Redesigning an antibody Fv against a Deferribacterales response regulator

The target was a response regulator from Deferribacterales, possibly a single domain of it: MTKDLSSLSILYVEDESVTRMAVTRVLQKRVGNIYPAKDGKEGLSMFLEHRPDMVLTDLQMPVMDGWEMISEIRKVAPAVPIIVISAYEYDNSDRTVSDSIVKPVIKDTLFEKIECCSK

The starting Fv, numbered sequentially along its heavy (H:) and light (L:) chains, was: VH: QVHLVQSGAEVKEPGSSVTVSCKASGGDFFEDAYSWVRQAPGQGLEWMGGILLLVGTATSAQRFQGRVTFTADESTTTVYMDLSSLRSDDTAVYYCARGDWFIFPRGRIIIFYLTDSWGQGTLVTVSS VL: EIVMTQSPATLSLSSGERATLSCRASRSVGRQLAWYQQKPGQAPRLLIYDASKLATGFSARFAGSGSGTEFTLTISSLQSEDSAIYYCQQHYNQPPLTFGQGTKVEIK

Every structure and binding outcome here came from prediction, not from measurement.

The first candidate was H:Phe102→Leu + H:Pro105→Glu, both in CDR-H3. H:Phe102 had rested against the target's Pro104 and Ile106, while H:Pro105 grazed its Lys103. With these swaps, the predicted interaction was essentially undisturbed, and the starting design remained the current lead. The candidate could not be placed reliably on the target, so its contacts offered no explanation.

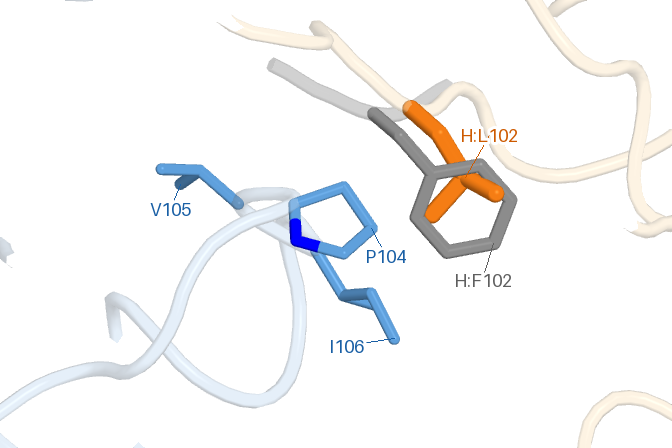
H:Phe102→Leu beside the target's Pro104, Val105 and Ile106, with the old side chain gray, the new one orange and target residues blue. In every panel, a dashed line is a polar contact in that particular model; the text follows the consensus of the predictions, so the two can differ.

H:Phe102→Tyr, on its own, replaced the same ring lying against Pro104 and Ile106. If I had to sum up the prediction briefly, it'd be far better, and this became the current lead. Tyrosine kept both contacts. Aromatic rings stack well on proline, and the hydroxyl may have suited a partly exposed edge, but the contacts did not explain so large a gain.

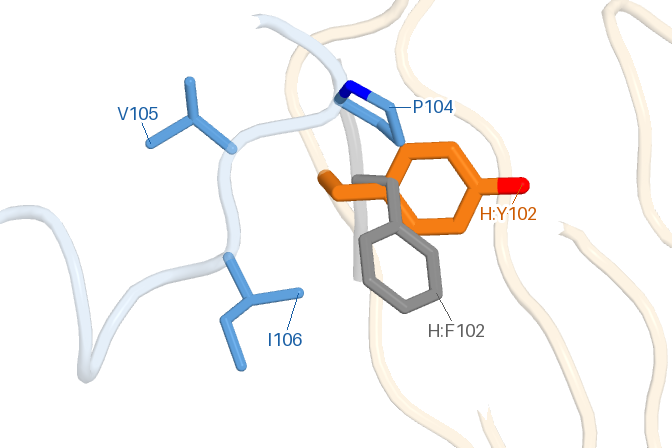
H:Phe102→Tyr beside the target's Pro104, Val105 and Ile106.

Next came H:Phe30→Leu + H:Ile103→Tyr. H:Phe30, in CDR-H1, had only brushed the target's Arg25. H:Ile103 had nestled against Thr19, Lys103 and Val105, with a main-chain hydrogen bond to the backbone of Val105. In the model, this pair appeared to impair binding severely, and it was dropped. No dependable pose emerged. Tyrosine may have been too bulky for the isoleucine's place, though neither swap was tested alone.

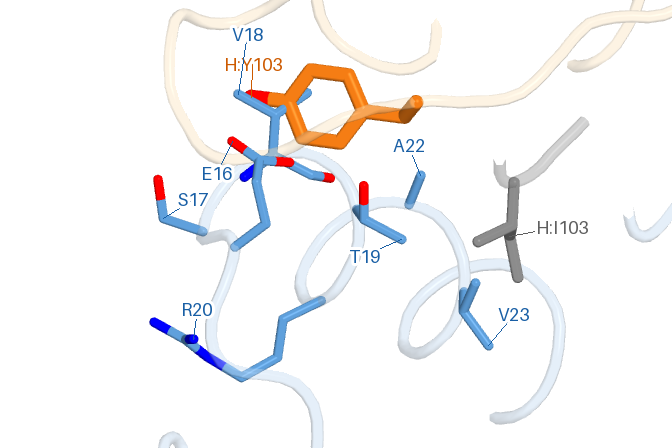
H:Ile103→Tyr laid onto the earlier design's pose, near the target's Thr19, Ala22 and Val23.

H:Val55→Ile + H:Ile110→Ala changed CDR-H2 and CDR-H3 together. H:Val55 had sat against the target's Val18, Met21 and Ala22, and H:Ile110 against Val18 and Thr19. The swaps left the computed interaction about as it was, and the current lead stood. H:Ile55 still met Val18 and Met21, H:Ala110 made no lasting contact, and the backbone of H:Gly107 gained a hydrogen bond to Thr19. Either the contacts of H:Ile110 mattered little or their loss was offset.

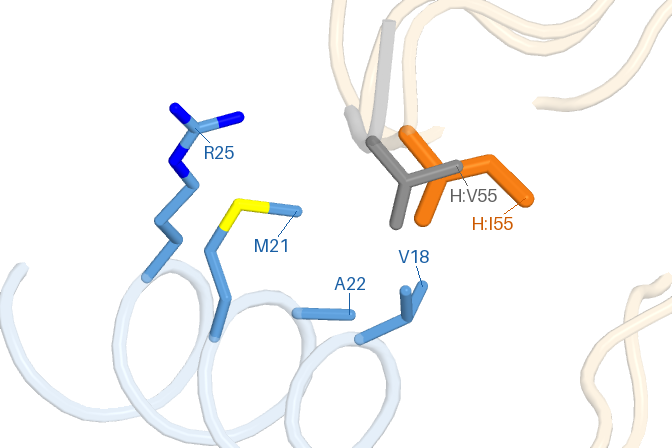
H:Val55→Ile among the target's Val18, Met21, Ala22 and Arg25.

H:Asp32→Glu lengthened a CDR-H1 side chain that had no consistent target contact in the current lead. The predicted verdict was far worse, and the swap was set aside. H:Glu32 formed a salt bridge with the target's Lys107, and the bond from H:Gly107 to Thr19 appeared, but H:Glu31 lost its salt bridge with Lys29. The new ion pair may have come at its neighbor's expense, although that hardly accounted for the size of the drop.

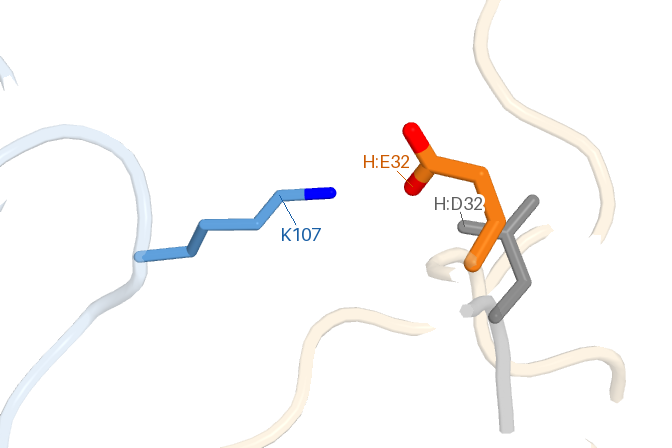
H:Asp32→Glu beside the target's Lys107.

H:Phe104→Asp removed a CDR-H3 ring that had leaned on the target's Pro104. As modeled, it appeared to enhance binding, and it became the current lead. The aspartate only skimmed Lys103 and Pro104. H:Gly107 gained its hydrogen bond to Thr19, while H:Pro105 no longer pressed against Ala87 and Lys103. Shedding the large ring perhaps let the loop settle differently.

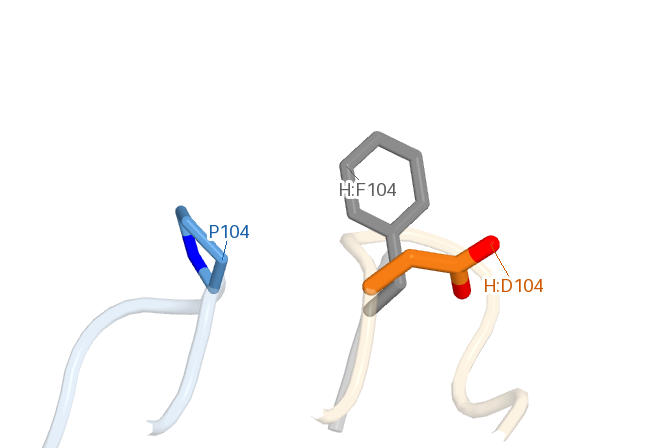
H:Phe104→Asp beside the target's Pro104.

H:Asp32→Glu was then tried in this new background, where the aspartate again had no regular partner. This time the predicted interaction was undisturbed, and the swap was not kept. The glutamate found no regular partner either. Its effect seemed to depend on the rest of the design.

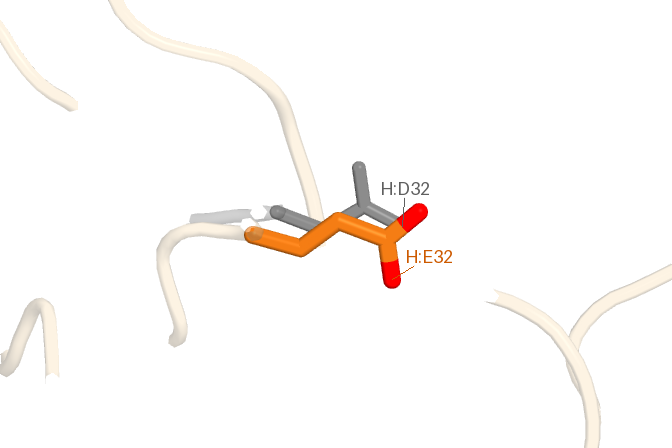
H:Asp32→Glu, with no target residue close enough to be drawn.

H:Asp104→Pro replaced the residue skimming the target's Lys103 and Pro104. In a word, the prediction was neutral, so aspartate stayed. Proline made the same light contacts. H:Arg108 gained packing and a salt bridge with the target's Glu16, and L:Gln32 met its Pro104, but H:Gly107 lost the bond to Thr19. Since proline did as well, the earlier gain probably owed more to losing phenylalanine than to adding charge.

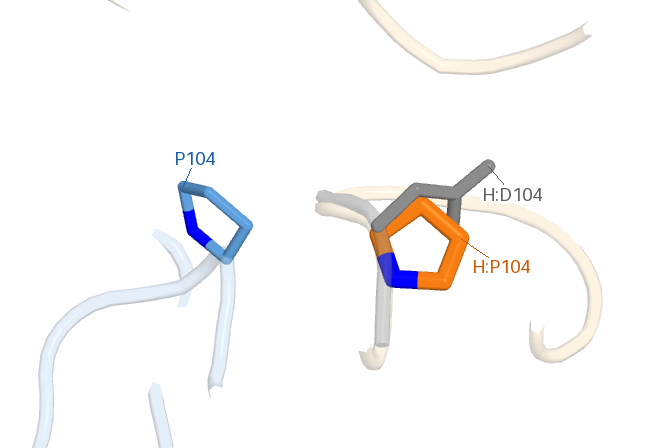
H:Asp104→Pro beside the target's Pro104.

H:Tyr102→Arg + H:Ile103→Thr altered two neighbors in CDR-H3. The tyrosine had covered the target's Pro104 and Ile106, and the isoleucine had touched Thr19 and Val105 while bonding to the latter's backbone. The pair was modeled as greatly impairing binding and was discarded. It gave no trustworthy pose. More polar side chains probably suited this largely nonpolar patch poorly, though their separate effects were unknown.

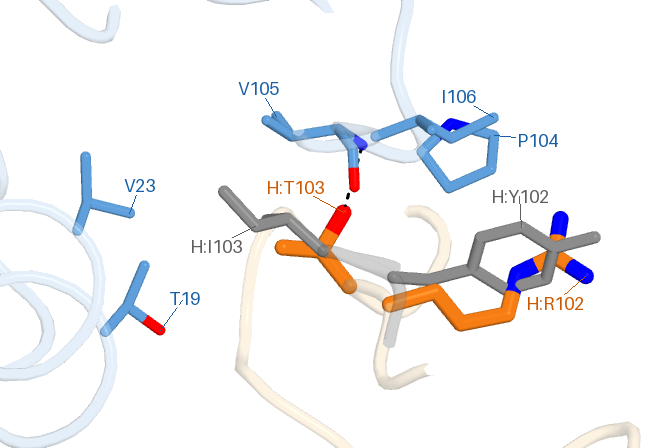
H:Tyr102→Arg + H:Ile103→Thr near the target's Thr19, Val23, Pro104, Val105 and Ile106.

H:Glu31→Phe took away a CDR-H1 residue that lay against the target's Val26 and formed salt bridges with Lys29, Arg30 and Lys107. Due to this swap, the predicted interaction was undermined, and the glutamate was retained. Phenylalanine packed against Arg25, Val26 and Lys29. H:Asp100 picked up a salt bridge with Lys107, while H:Leu54 lost contact with Val26. Packing apparently could not replace a negative charge amid this basic cluster.

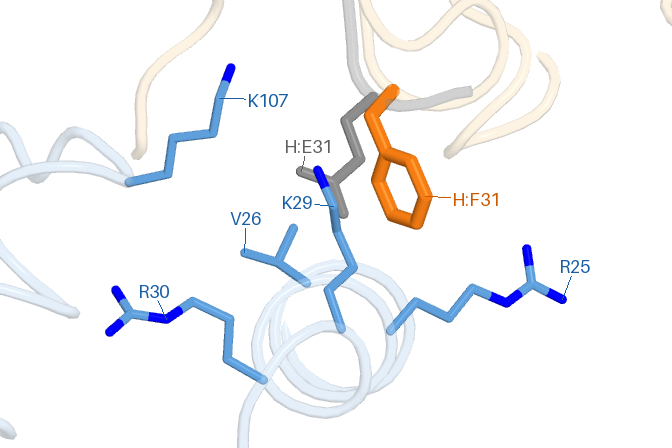
H:Glu31→Phe among the target's Arg25, Val26, Lys29, Arg30 and Lys107.

In H:Ala33→Pro + H:Pro105→Glu, the CDR-H1 alanine had no stable target contact, and the CDR-H3 proline lightly touched the target's Ala87 and Lys103. Summed up in a word, the prediction was better, and both swaps entered the current lead. H:Pro33 still made no stable contact, and H:Glu105 grazed Ala87, Lys103 and Pro104. Proline might have stiffened CDR-H1, or glutamate might have suited the nearby lysine, but the contacts did not settle which swap helped.

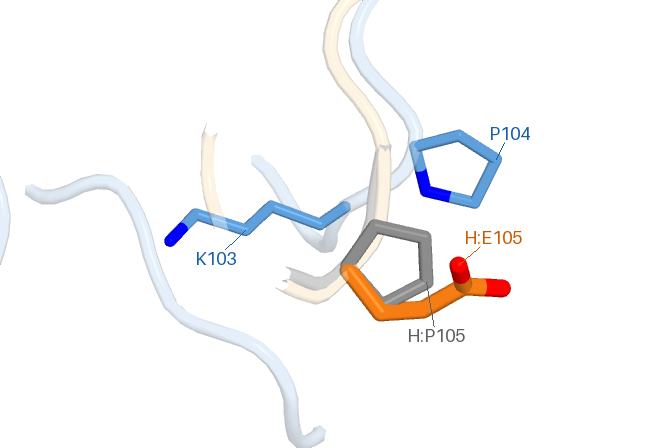
H:Pro105→Glu beside the target's Lys103 and Pro104.

H:Tyr102→Asp replaced the ring resting on the target's Pro104. What was modeled here appeared to weaken binding sharply, so tyrosine stayed. The candidate had no reliable pose. A short, charged side chain would likely leave the proline uncovered and be costly to bury against it.

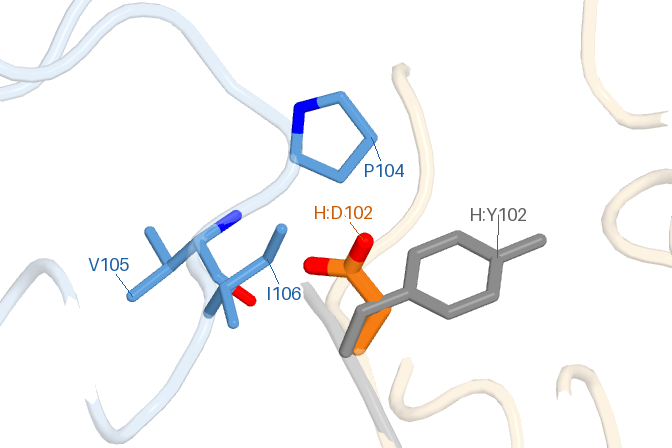
H:Tyr102→Asp beside the target's Pro104, Val105 and Ile106.

H:Leu54→Tyr + H:Val55→Glu changed adjacent CDR-H2 residues. The leucine had lain along the target's Ala22, Arg25 and Val26, with a backbone hydrogen bond to Arg25, and the valine had met Val18 and Met21. Due to these swaps, the computed interaction was badly undermined, and neither was kept. The prediction found no convincing placement. Added bulk, added charge or both could have spoiled the fit against this helix.

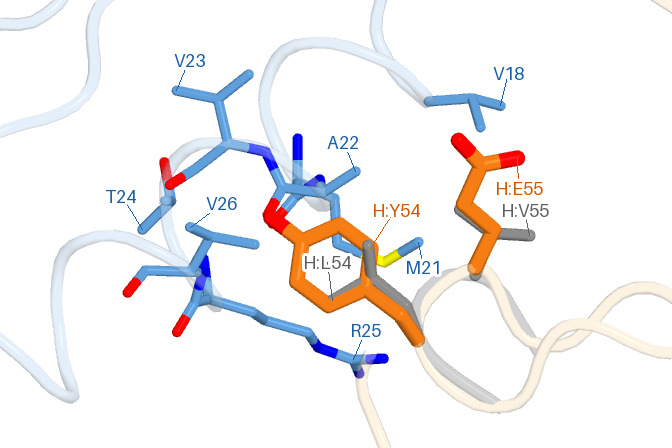
H:Leu54→Tyr + H:Val55→Glu laid onto the earlier design's pose, near the target's Val18, Met21, Ala22, Arg25 and Val26.

H:Val55→Glu alone replaced just the valine against Val18 and Met21. Put briefly, the prediction was much worse, and the current lead was unchanged. Glutamate kept only a faint contact with Val18, probably because a carboxylate gains little from a greasy surface. This swap alone could explain the previous result, leaving tyrosine at H:54 unresolved.

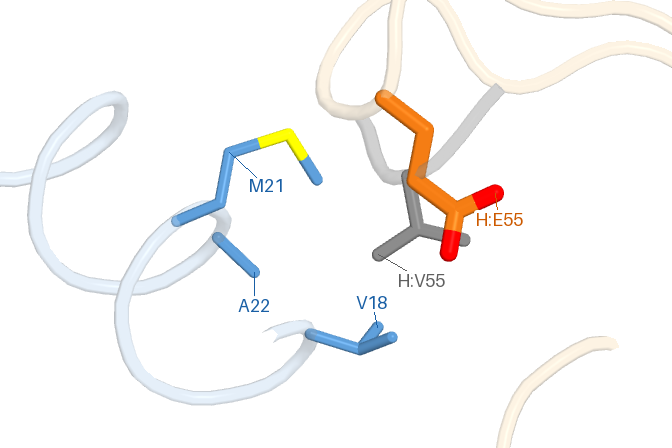
H:Val55→Glu beside the target's Val18, Met21 and Ala22.

H:Arg106→Leu changed a CDR-H3 residue that just reached the target's Lys103. In the model it left binding about the same, and it was not adopted. Leucine made an equally slight contact, suggesting a peripheral position where charge mattered little.

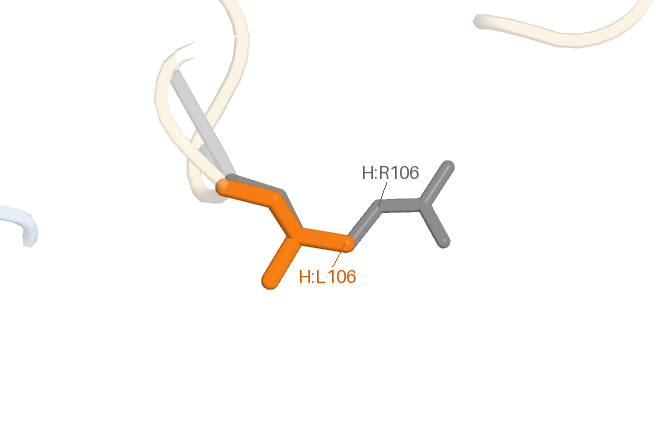
H:Arg106→Leu, with no target residue close enough to be drawn.

H:Asp32→Glu + H:Val55→Ile combined swaps seen before. The aspartate now grazed the target's Lys107, and the valine sat against Val18 and Met21. Due to this pair, the predicted interaction was reinforced, and it became the current lead. H:Glu32 formed a salt bridge with Lys107, and H:Ile55 kept both nonpolar contacts. Longer reach and fuller packing were plausible reasons, but neither swap was isolated in this background, and the same salt bridge had earlier accompanied a large loss.

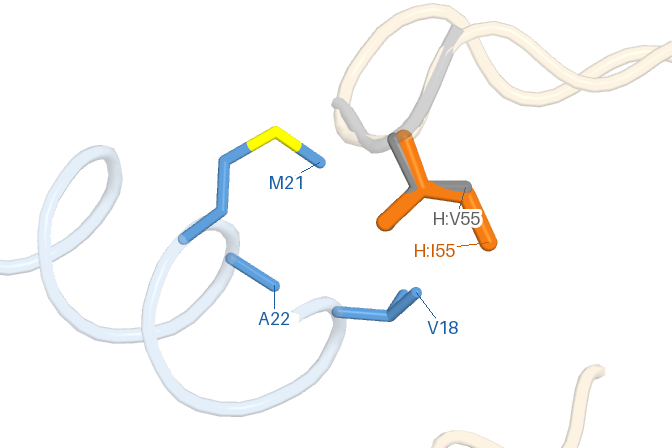
H:Val55→Ile beside the target's Val18, Met21 and Ala22.

That candidate was the best overall, with a confidently modeled interface and predicted binding far better than at the start. It carried H:Asp32→Glu + H:Ala33→Pro + H:Val55→Ile + H:Phe102→Tyr + H:Phe104→Asp + H:Pro105→Glu.

Its sequence was: VH: QVHLVQSGAEVKEPGSSVTVSCKASGGDFFEEPYSWVRQAPGQGLEWMGGILLLIGTATSAQRFQGRVTFTADESTTTVYMDLSSLRSDDTAVYYCARGDWYIDERGRIIIFYLTDSWGQGTLVTVSS VL: EIVMTQSPATLSLSSGERATLSCRASRSVGRQLAWYQQKPGQAPRLLIYDASKLATGFSARFAGSGSGTEFTLTISSLQSEDSAIYYCQQHYNQPPLTFGQGTKVEIK

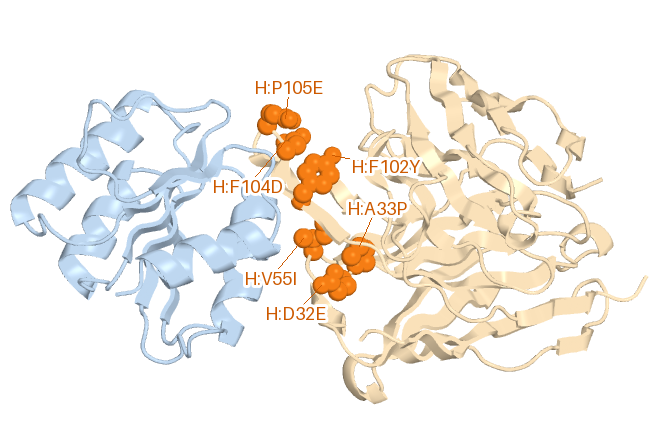
The whole final complex, with the target pale blue, the binder pale orange and side chains that differ from the start as orange spheres.

Against this target, the predictions favored nonpolar packing flanked by acidic residues. In CDR-H3, they favored tyrosine at H:102 on the target's Pro104 and retained isoleucine at H:103, against Thr19 and Val105 and bonded to the Val105 backbone. H:Trp101 on Val26 and Lys107, H:Ile109 on Thr19 and Ala22, and H:Gly107 bonded to Thr19 completed that surface, though none was varied. In CDR-H2, the favored design had leucine at H:54 and isoleucine at H:55 along the helix from Val18 to Val26. In CDR-H1, H:Phe30 lay on Arg25, while H:Asp28, H:Glu32 and especially H:Glu31 met the basic group of Lys29, Arg30 and Lys107. Glutamate at H:32 featured in a gain only alongside H:Ile55, on a design already carrying H:Pro33 and H:Glu105.

The predictions preferred aspartate or proline to phenylalanine at H:104 and tolerated leucine at H:106. They disfavored an acid at H:55 or H:102, the loss of the acid at H:31, and both swap pairs that replaced H:Ile103.